The starting design is an antibody Fv that sits against a SnoaL-like domain-containing protein from the Hyaloscypha hepaticicola/Rhizoscyphus ericae species complex, mostly through its heavy-chain loops. Every structure and outcome here is computed, with each effect scored on a predicted interface rather than measured.

Target: MASANSQTLEAMWEYLSTLNSSSPDSAIHTYTQFFTPTATADLSGMNQPPATSHDTLAAALKALLTYYGHLERKVIAHVEGEEGSVVNAMENRLLIAGEVVEGFKECEVVRFEEGKIKEYLLYCDPAPILAVFAKKAGANT

Starting design: VH: QVQLQESGPGLVKPSETLSLTCTVSGSFYSEPFIHWVRQPPGKGLEGLGVIIVFDLAYYNSALMSRVTISKDNSKSQVSLKMSSLTAADTAVYYCARANDRPNLDVWGQGTTVTVSS VL: DIQMTQSPSSLSASLGDRVTISCSASQGINNYLNWYQQKPDGTVKLLIYYASSLQSGVPSRFSGSGSGTDYTLTISSLQPEDIATYYCQQALRFLVTFGGGTKLEIK

A model of the two together, with the target as the first chain:
């Protein structure tokens, strides 16, 4: 039994994998349709300001896509909670500033309202991302 | 459409600290990559430094002891501070938005700073 | 820091001429090389990125080529609005460095 809420998350992640820094605004707008109009998205480990509307969500995604790409999702633990909430521990493949990061560990805690994401919390250690940035900073710095 | 505008004093004295501000408009989000670039009169472009995501900043090695770049996301502003000014710091100062390559695809109009007693 | 060397430092050419500008890096930069145009009023515009990719809105008479340490900007048929100074920039590192510039004038 794949819950409708889990299916929404899978669809969101699959759609995210099609986006990049060249994606048009209409594609960014389509991403926001996975979320309720008043949804919050907090990417604590990514040092992003929280998004609290479709407009701020679209802006946050557009900013992220300047250096971030999602290549492949691997769920290693899955929990269904109260009121259809979902928790997934993941080891994902990312594209960061042109470099592949393997096995990036993140955990999502997701609450839903009427089949859409109402609250999205993401926990991760950004150290592998920071390592890419340090490498790209320059040989003489 | 994103636009950048530099602001700050046009005339400063030697030994003082220069403080410039880059204001980002036409966007409701924090730009991940902002560069500062200057151009002395009759000379070429010189990169001063960049502030990137996670509030990390990297500086031109010749200037790193005197330069600080910081962000104020609540005001959509990026600041440049440069201490111990001399006449050699007279230049037009630009800010520019970049991506992760980096490609500097949006530039401010530049602000002229003259260091003179 | 990666040093960028441009030549010539200045250039005069006639309208319709084919113009080439050279840029050399102190180490290999794997096509992470951009070209910029600075108009006489000081405005700066990205022309070419990743050695040969044309930025949106830039006329097709501009092209870039090269590899390794050596890169070239070409204007196939010089137009009056091409009076400017041209700069190369390495994009291998976040901390950018520019060539010394090539001032282009029309005879």
């Amino acid at each position: 039994m794949a819950s409708a809420n889990s299916q929404t998350l899978e669809a969101m992640w699959e759609y995210l994998s099609t986006l990049n820094s060249s994606s048009p605004d209409s594609a960014i707008h389509t991403y926001t349709q996975f979320f309720t109009p008043t949804a919050t998205a907090d990417l604590s480990g990514m040092n992003q300001p929280p998004a609290t509307s479709h407009d701020t969500l679209a802006a946050a995604l557009k900013a992220l896509l300047t250096y971030y790409g999602h290549l492949e999702r691997k769920v290693i633990a899955h929990v269904e909670g109260e009121e259809g909430s979902v928790v997934n521990a993941m080891e994902n493949r990312l594209l960061i500033a042109g470099e592949v990061v393997e096995g990036f560990k993140e955990c999502e805690v997701v609450r839903f309202e009427e089949g859409k994401i109402k609250e999205y919390l993401l926990y991760c250690d950004p150290a592998p991302i920071l390592a890419v940035f340090a490498k790209k900073a320059g040989a003489n710095t | 459409q994103v636009q950048l505008q530099e602001s700050g004093p046009g005339l400063v004295k030697p030994s003082e600290t220069l403080s410039l501000t880059c204001t980002v408009s036409g966007s409701f989000y924090s730009e991940p990559f902002i560069h500062w670039v200057r151009q002395p009169p009759g000379k070429g472009l010189e990169g001063l430094g960049v502030i990137i995501v996670f509030d990390l900043a990297y500086y031109n090695s010749a200037l790193m002891s005197r330069v600080t770049i910081s962000k104020d996301n609540s005001k959509s502003q990026v600041s440049l501070k440069m201490s111990s000014l001399t006449a050699a710091d007279t230049a037009v100062y630009y800010c520019a938005r970049a991506n992760d390559r980096p490609n500097l695809d949006v530039w401010g109009q530049g602000t002229t700073v003259t260091v003179s007693s | 820091d990666i040093q960028m060397t441009q030549s010539p430092s200045s250039l005069s050419a006639s309208l319709g001429d084919r113009v080439t500008i050279s840029c050399s890096a102190s180490q290999g930069i794997n096509n992470y090389l951009n070209w910029y145009q600075q108009k006489p009023d000081g405005t700066v515009k990205l022309l070419i990125y990743y050695a040969s990719s044309l930025q949106s809105g830039v006329p097709s008479r501009f092209s870039g080529s090269g590899s390794g340490t050596d890169y070239t900007l070409t204007i196939s048929s010089l137009q009056p609005e091409d009076i400017a100074t041209y700069y190369c920039q390495q994009a291998l590192r976040f901390l950018v460095t520019f060539g010394g510039g090539t001032k282009l004038e029309i005879k």

H: and L: mark the binder's heavy and light chains, and target residues have no prefix. Numbering is sequential along each chain.

CDR-H1 lies along the helix carrying Ala59, Ala63 and Thr66. CDR-H2 covers Phe133 and reaches Met46, Asn47, Pro126 and Leu130. CDR-H3 meets Tyr67 and Lys136, while CDR-L3 rests on the helix end around Ala137.

## H:29 in CDR-H1

What does H:Tyr29Phe do? The modelled interaction gets stronger, and this mutant becomes the running best. Without its hydroxyl, the ring keeps Ala59 and Ala63 and adds Lys62, while H:Phe28 and H:Phe33 also gain contacts. A plain ring plausibly settles well on alanine methyls and the lysine's hydrocarbon stem.

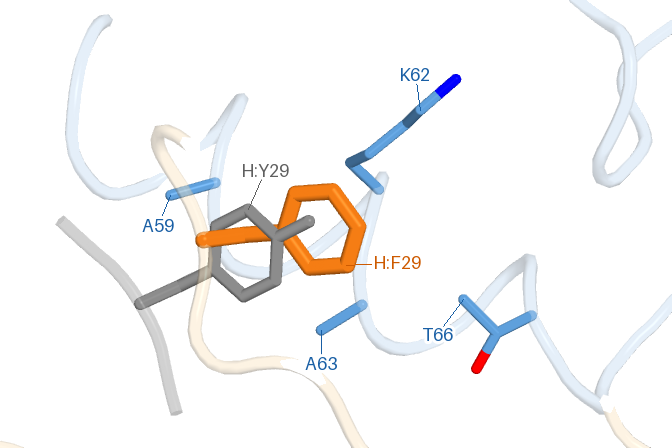
H:Tyr29Phe beside Ala59, Lys62, Ala63 and Thr66, with the old side chain gray, the new one orange and target residues blue. Each close-up shows one of several predicted models, with close polar atoms joined by dashes; only those that persist from model to model count as bonds in the text.

## H:29 and L:92

How does H:Phe29Gly + L:Leu92Gly fare? It is far inferior by the score. Glycine gives up the ring's packing on Ala59, Lys62 and Ala63, and the binder shifts. L:92 only grazes Lys136 either way, so the missing ring is the likelier cause, though either glycine could loosen its loop.

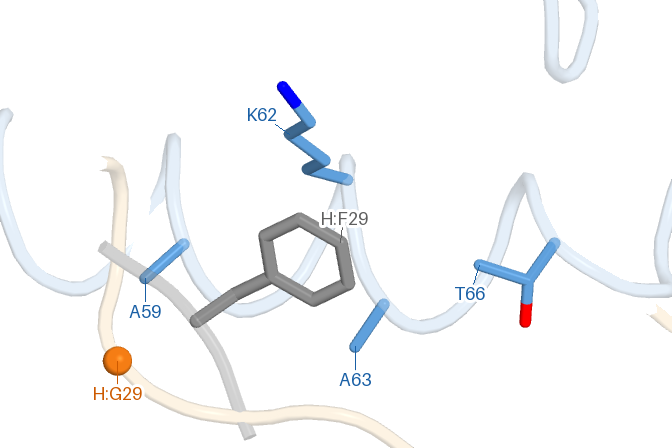
H:Phe29Gly with Ala59, Lys62, Ala63 and Thr66.

## H:53 and H:58

What follows from H:Val53Glu + H:Tyr58Glu in CDR-H2? The pair is predicted to diminish binding greatly. H:Glu53 keeps valine's contacts with Tyr67 and Phe133 and adds hydrogen bonds to Gln48 and Tyr67. H:Glu58 keeps Ala137 and adds Gly138. The extra contacts may not repay the cost of taking charged groups out of water onto a largely nonpolar surface.

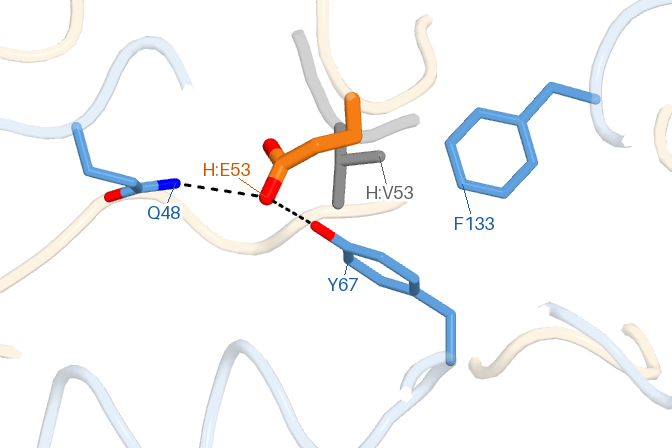
H:Val53Glu with Gln48, Tyr67 and Phe133.

## H:33 in CDR-H1

And H:Phe33Tyr? The modelled interaction gets much weaker. Phenylalanine packs on Thr66 and Tyr67, but tyrosine keeps only Thr66, and neighboring H:Pro32 loses Ala63. This single change suggests that the site has no room or partner for a hydroxyl.

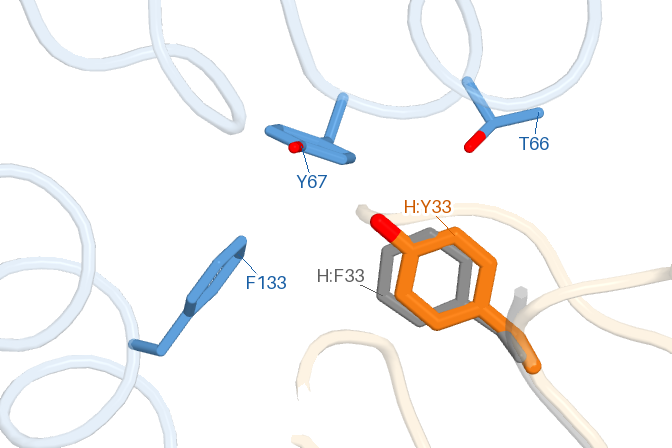
H:Phe33Tyr with Thr66, Tyr67 and Phe133.

## H:54 and L:92

What happens with H:Phe54Tyr + L:Leu92Asp? This is predicted to boost binding, and both changes join H:Phe29 in the running best. H:Tyr54 retains Met46, Asn47, Pro126, Leu130 and Phe133, and now packs on Gly45 and hydrogen-bonds to its backbone. L:92 goes from grazing Lys136 to no lasting contact. The new bond is a plausible explanation, but the two changes cannot be separated.

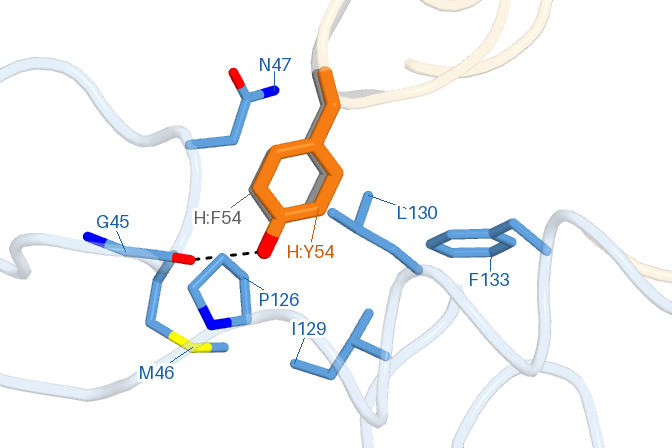
H:Phe54Tyr with Gly45, Met46, Asn47, Pro126, Ile129, Leu130 and Phe133.

## H:52 and H:54

Where does H:Ile52Leu + H:Tyr54Thr lead? The mutant is far inferior by the score, and the prediction cannot place it reliably. Beforehand, H:Ile52 rests on Phe133 and H:Tyr54 spans from the Gly45 loop to the Leu130 helix. Threonine is probably too short to bridge that gap, though leucine's share is unknown.

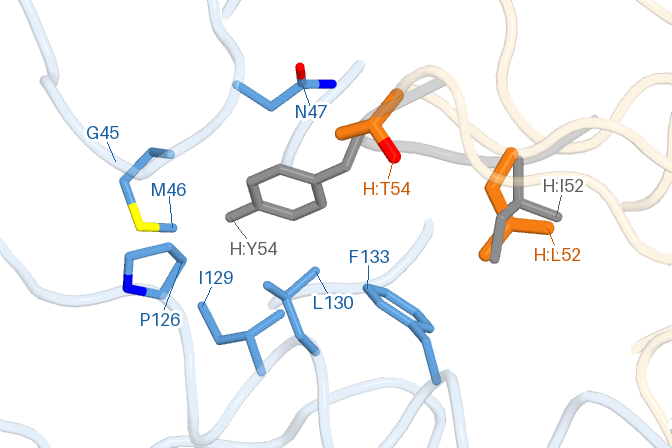
H:Tyr54Thr and H:Ile52Leu laid onto the earlier pose, with Gly45, Met46, Asn47, Pro126, Ile129, Leu130 and Phe133.

## H:33 and H:56

What about H:Phe33Tyr + H:Leu56Asn? The modelled interaction gets far weaker. H:33 trades Tyr67 for Thr66, and H:56 loses its light touch on Leu130. The binder shifts, with CDR-H1 gaining hydrogen bonds to Asp25 while H:Tyr54 loses its bond to Gly45. H:Phe33Tyr already does poorly alone, so asparagine need not be responsible.

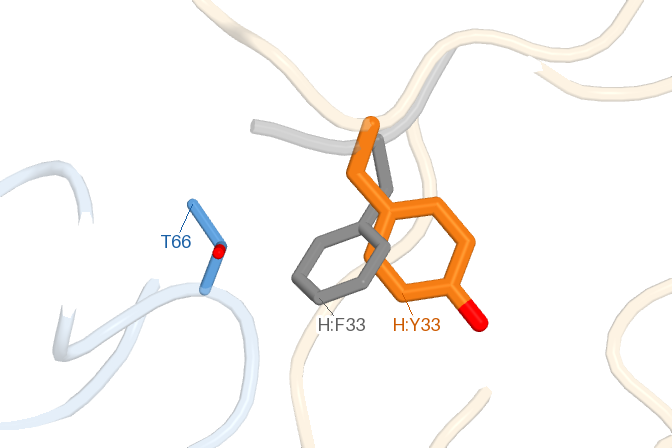
H:Phe33Tyr near Thr66, with the old binder laid onto the new pose.

## L:95 in CDR-L3

What is the effect of L:Leu95Ile? The score stays about level, and the running best keeps leucine. Its backbone hydrogen bond to Ala137 gives way to glancing contacts with Ala137 and Asn140, and L:Arg93 loses Gly138. New heavy-chain packing on Ala63 and Thr66 may offset these losses.

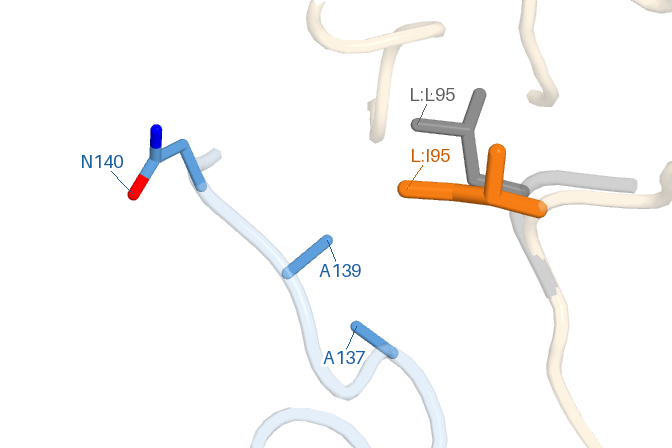
L:Leu95Ile with Ala137, Ala139 and Asn140.

## L:93 and L:94

How does L:Arg93Ser + L:Phe94Asn turn out? It is predicted to diminish binding sharply, and no dependable pose emerges. The original pair covers Phe133 and Lys136 through Gly138, with a backbone hydrogen bond from L:Phe94 to Lys136. Small polar side chains probably cannot replace the packing that holds this loop against the helix end.

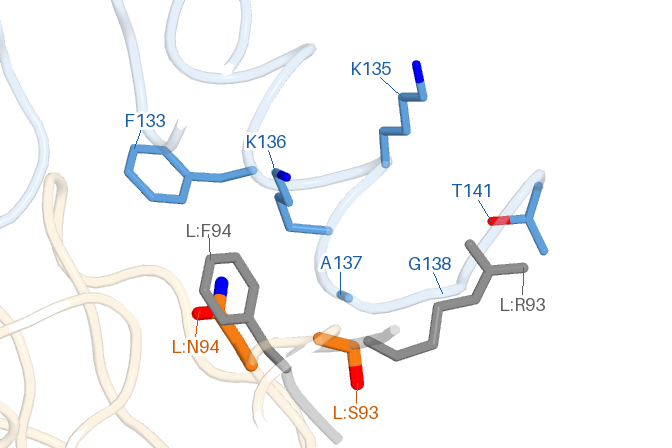
L:Phe94Asn and L:Arg93Ser with Phe133, Lys135, Lys136, Ala137, Gly138 and Thr141.

## H:100 and L:93

What comes of H:Asp100Val + L:Arg93Tyr? By the score, it is greatly inferior. In CDR-H3, valine keeps Tyr67 and Ala97 but loses the backbone hydrogen bond to Lys136, and it removes a negative charge near that lysine. L:Tyr93 touches the same residues as arginine, while H:Phe29 loses Lys62 and Thr66. Either change could be responsible.

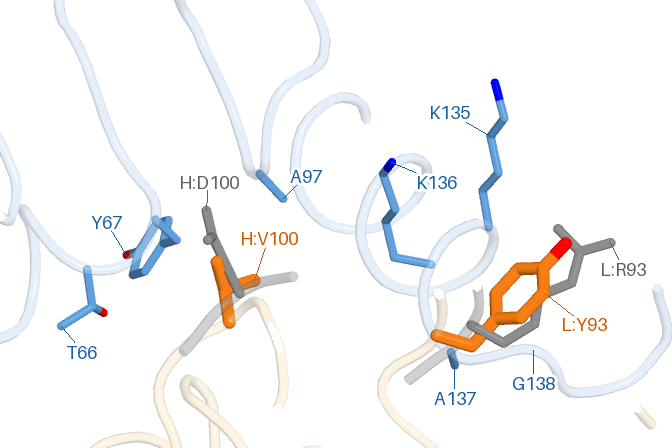
L:Arg93Tyr and H:Asp100Val with Thr66, Tyr67, Ala97, Lys135, Lys136, Ala137 and Gly138.

## H:29 and H:52

What does H:Phe29Tyr + H:Ile52Leu bring? The modelled interaction gets stronger, and both changes enter the running best. The restored tyrosine keeps Ala59, Lys62 and Ala63 but drops Thr66, and H:Leu52 only brushes Phe133, where isoleucine packs. H:Phe28 gains Asp25 and Ala58, and H:Phe33 gains Phe133, although H:Tyr54 loses Phe133 and H:Asp100 loses its bond to Lys136.

The changed residues' own contacts do not explain the gain, which may come from neighbors repacking. Since phenylalanine is favored earlier, the choice of ring at H:29 may depend on context.

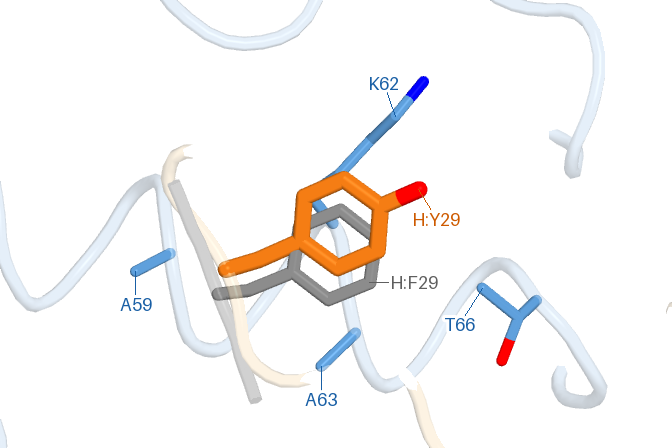
H:Phe29Tyr with Ala59, Lys62, Ala63 and Thr66.

## H:54 in CDR-H2

How does H:Tyr54Arg compare? Predicted binding is much diminished. Tyrosine's hydrogen bonds to Gly45 and Asn47 and its packing on Pro126, Ile129 and Leu130 disappear. The binder takes a different pose, with arginine forming a salt bridge to Glu14. A flexible, charged side chain seems a poor substitute for a ring in the original, largely nonpolar site.

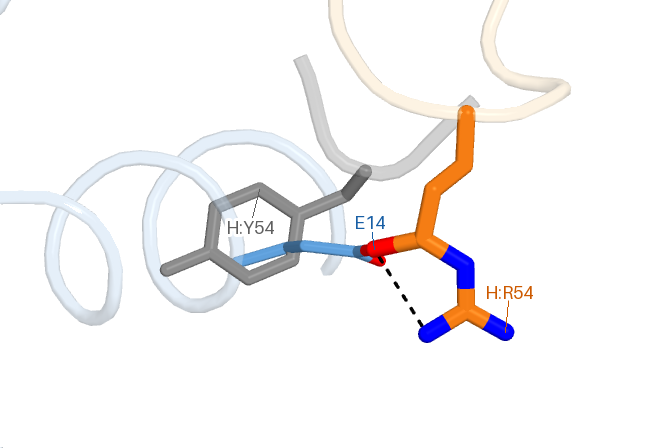
H:Tyr54Arg near Glu14, with the old binder laid onto the new pose.

## H:29 and H:33

And H:Tyr29Asp + H:Phe33Ser? This mutant is far inferior by the score. H:29 goes from packing on Ala59, Lys62 and Ala63 to skimming Ala59, and H:33 exchanges Tyr67 and Phe133 for a faint contact with Thr66. H:Tyr54 also loses both hydrogen bonds. Removing the two rings appears to unsettle the interface beyond CDR-H1.

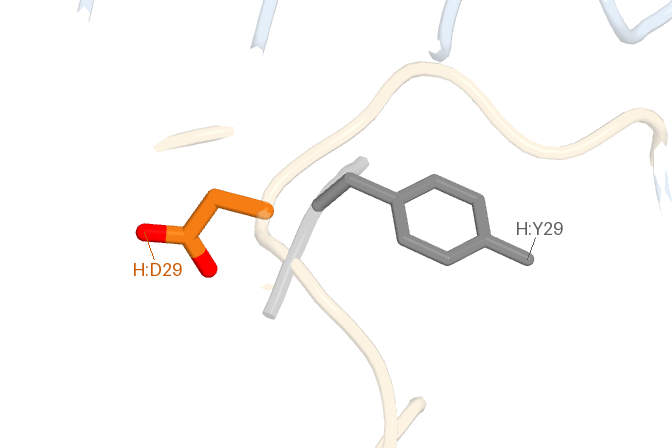
H:Tyr29Asp, with the old binder laid onto the new pose and no target residue close enough to draw.

## H:56 and L:27

What results from H:Leu56His + L:Gln27Phe? The modelled interaction weakens greatly. Histidine packs on Leu130 as leucine does, and L:Phe27 gives CDR-L1 a new contact with Thr141. These contacts do not account for the drop, but H:Phe28 loses Asp25, Ala58 and Lys62, which may outweigh gains elsewhere.

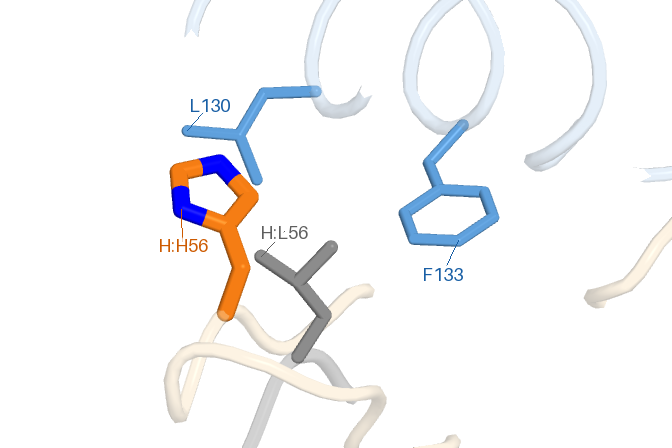
H:Leu56His with Leu130 and Phe133.

## H:54 and L:93

What does H:Tyr54Phe + L:Arg93Asn do? It is predicted to diminish binding by a wide margin. Phenylalanine keeps much of the packing and regains Phe133, but loses Ile129 and the hydrogen bonds to Gly45 and Asn47. L:Asn93 merely grazes Lys136, where arginine covers Lys136 through Gly138. H:Phe28 loses contacts too, and both changes may contribute.

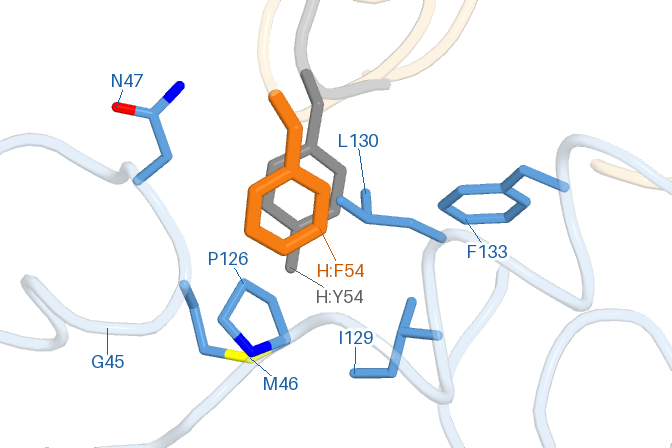
H:Tyr54Phe with Gly45, Met46, Asn47, Pro126, Ile129, Leu130 and Phe133.

## The overall best

Which design comes out on top? It is the start with H:Ile52Leu + H:Phe54Tyr + L:Leu92Asp, with H:29 back at tyrosine. It is far superior to the start by the score, and its interface is predicted with confidence.

Final design: VH: QVQLQESGPGLVKPSETLSLTCTVSGSFYSEPFIHWVRQPPGKGLEGLGVILVYDLAYYNSALMSRVTISKDNSKSQVSLKMSSLTAADTAVYYCARANDRPNLDVWGQGTTVTVSS VL: DIQMTQSPSSLSASLGDRVTISCSASQGINNYLNWYQQKPDGTVKLLIYYASSLQSGVPSRFSGSGSGTDYTLTISSLQPEDIATYYCQQADRFLVTFGGGTKLEIK

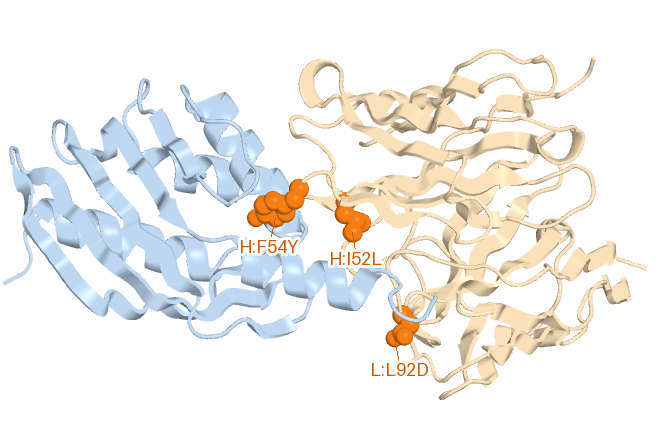
The whole final complex, with the target pale blue, the binder pale orange and side chains that differ from the start as orange spheres.

## What the target wants

What do the predictions favor? They favor aromatic rings on the target's nonpolar patches: H:Phe28 and either tyrosine or phenylalanine at H:29 along the Ala59 helix, and phenylalanine at H:33 against Tyr67 and Phe133. At H:54 they favor tyrosine, which packs between Met46 and Leu130 and bonds to the Gly45 backbone. Nonpolar H:Val53 and H:Leu56 flank it, and H:Asp100 sits by Tyr67 and Ala97. Long L:Arg93 and aromatic L:Phe94 cover the helix end at Lys136, supported by backbone hydrogen bonds, while L:95 accepts leucine or isoleucine.

The clearest changes to avoid are tyrosine at H:33 and arginine at H:54, each unfavorable alone. Paired changes also argue against shrinking the interface rings, replacing L:Arg93 or putting acids at H:53 and H:58. A new hydrogen bond or salt bridge does not ensure stronger predicted binding, especially when it brings charge onto a nonpolar patch or displaces existing packing.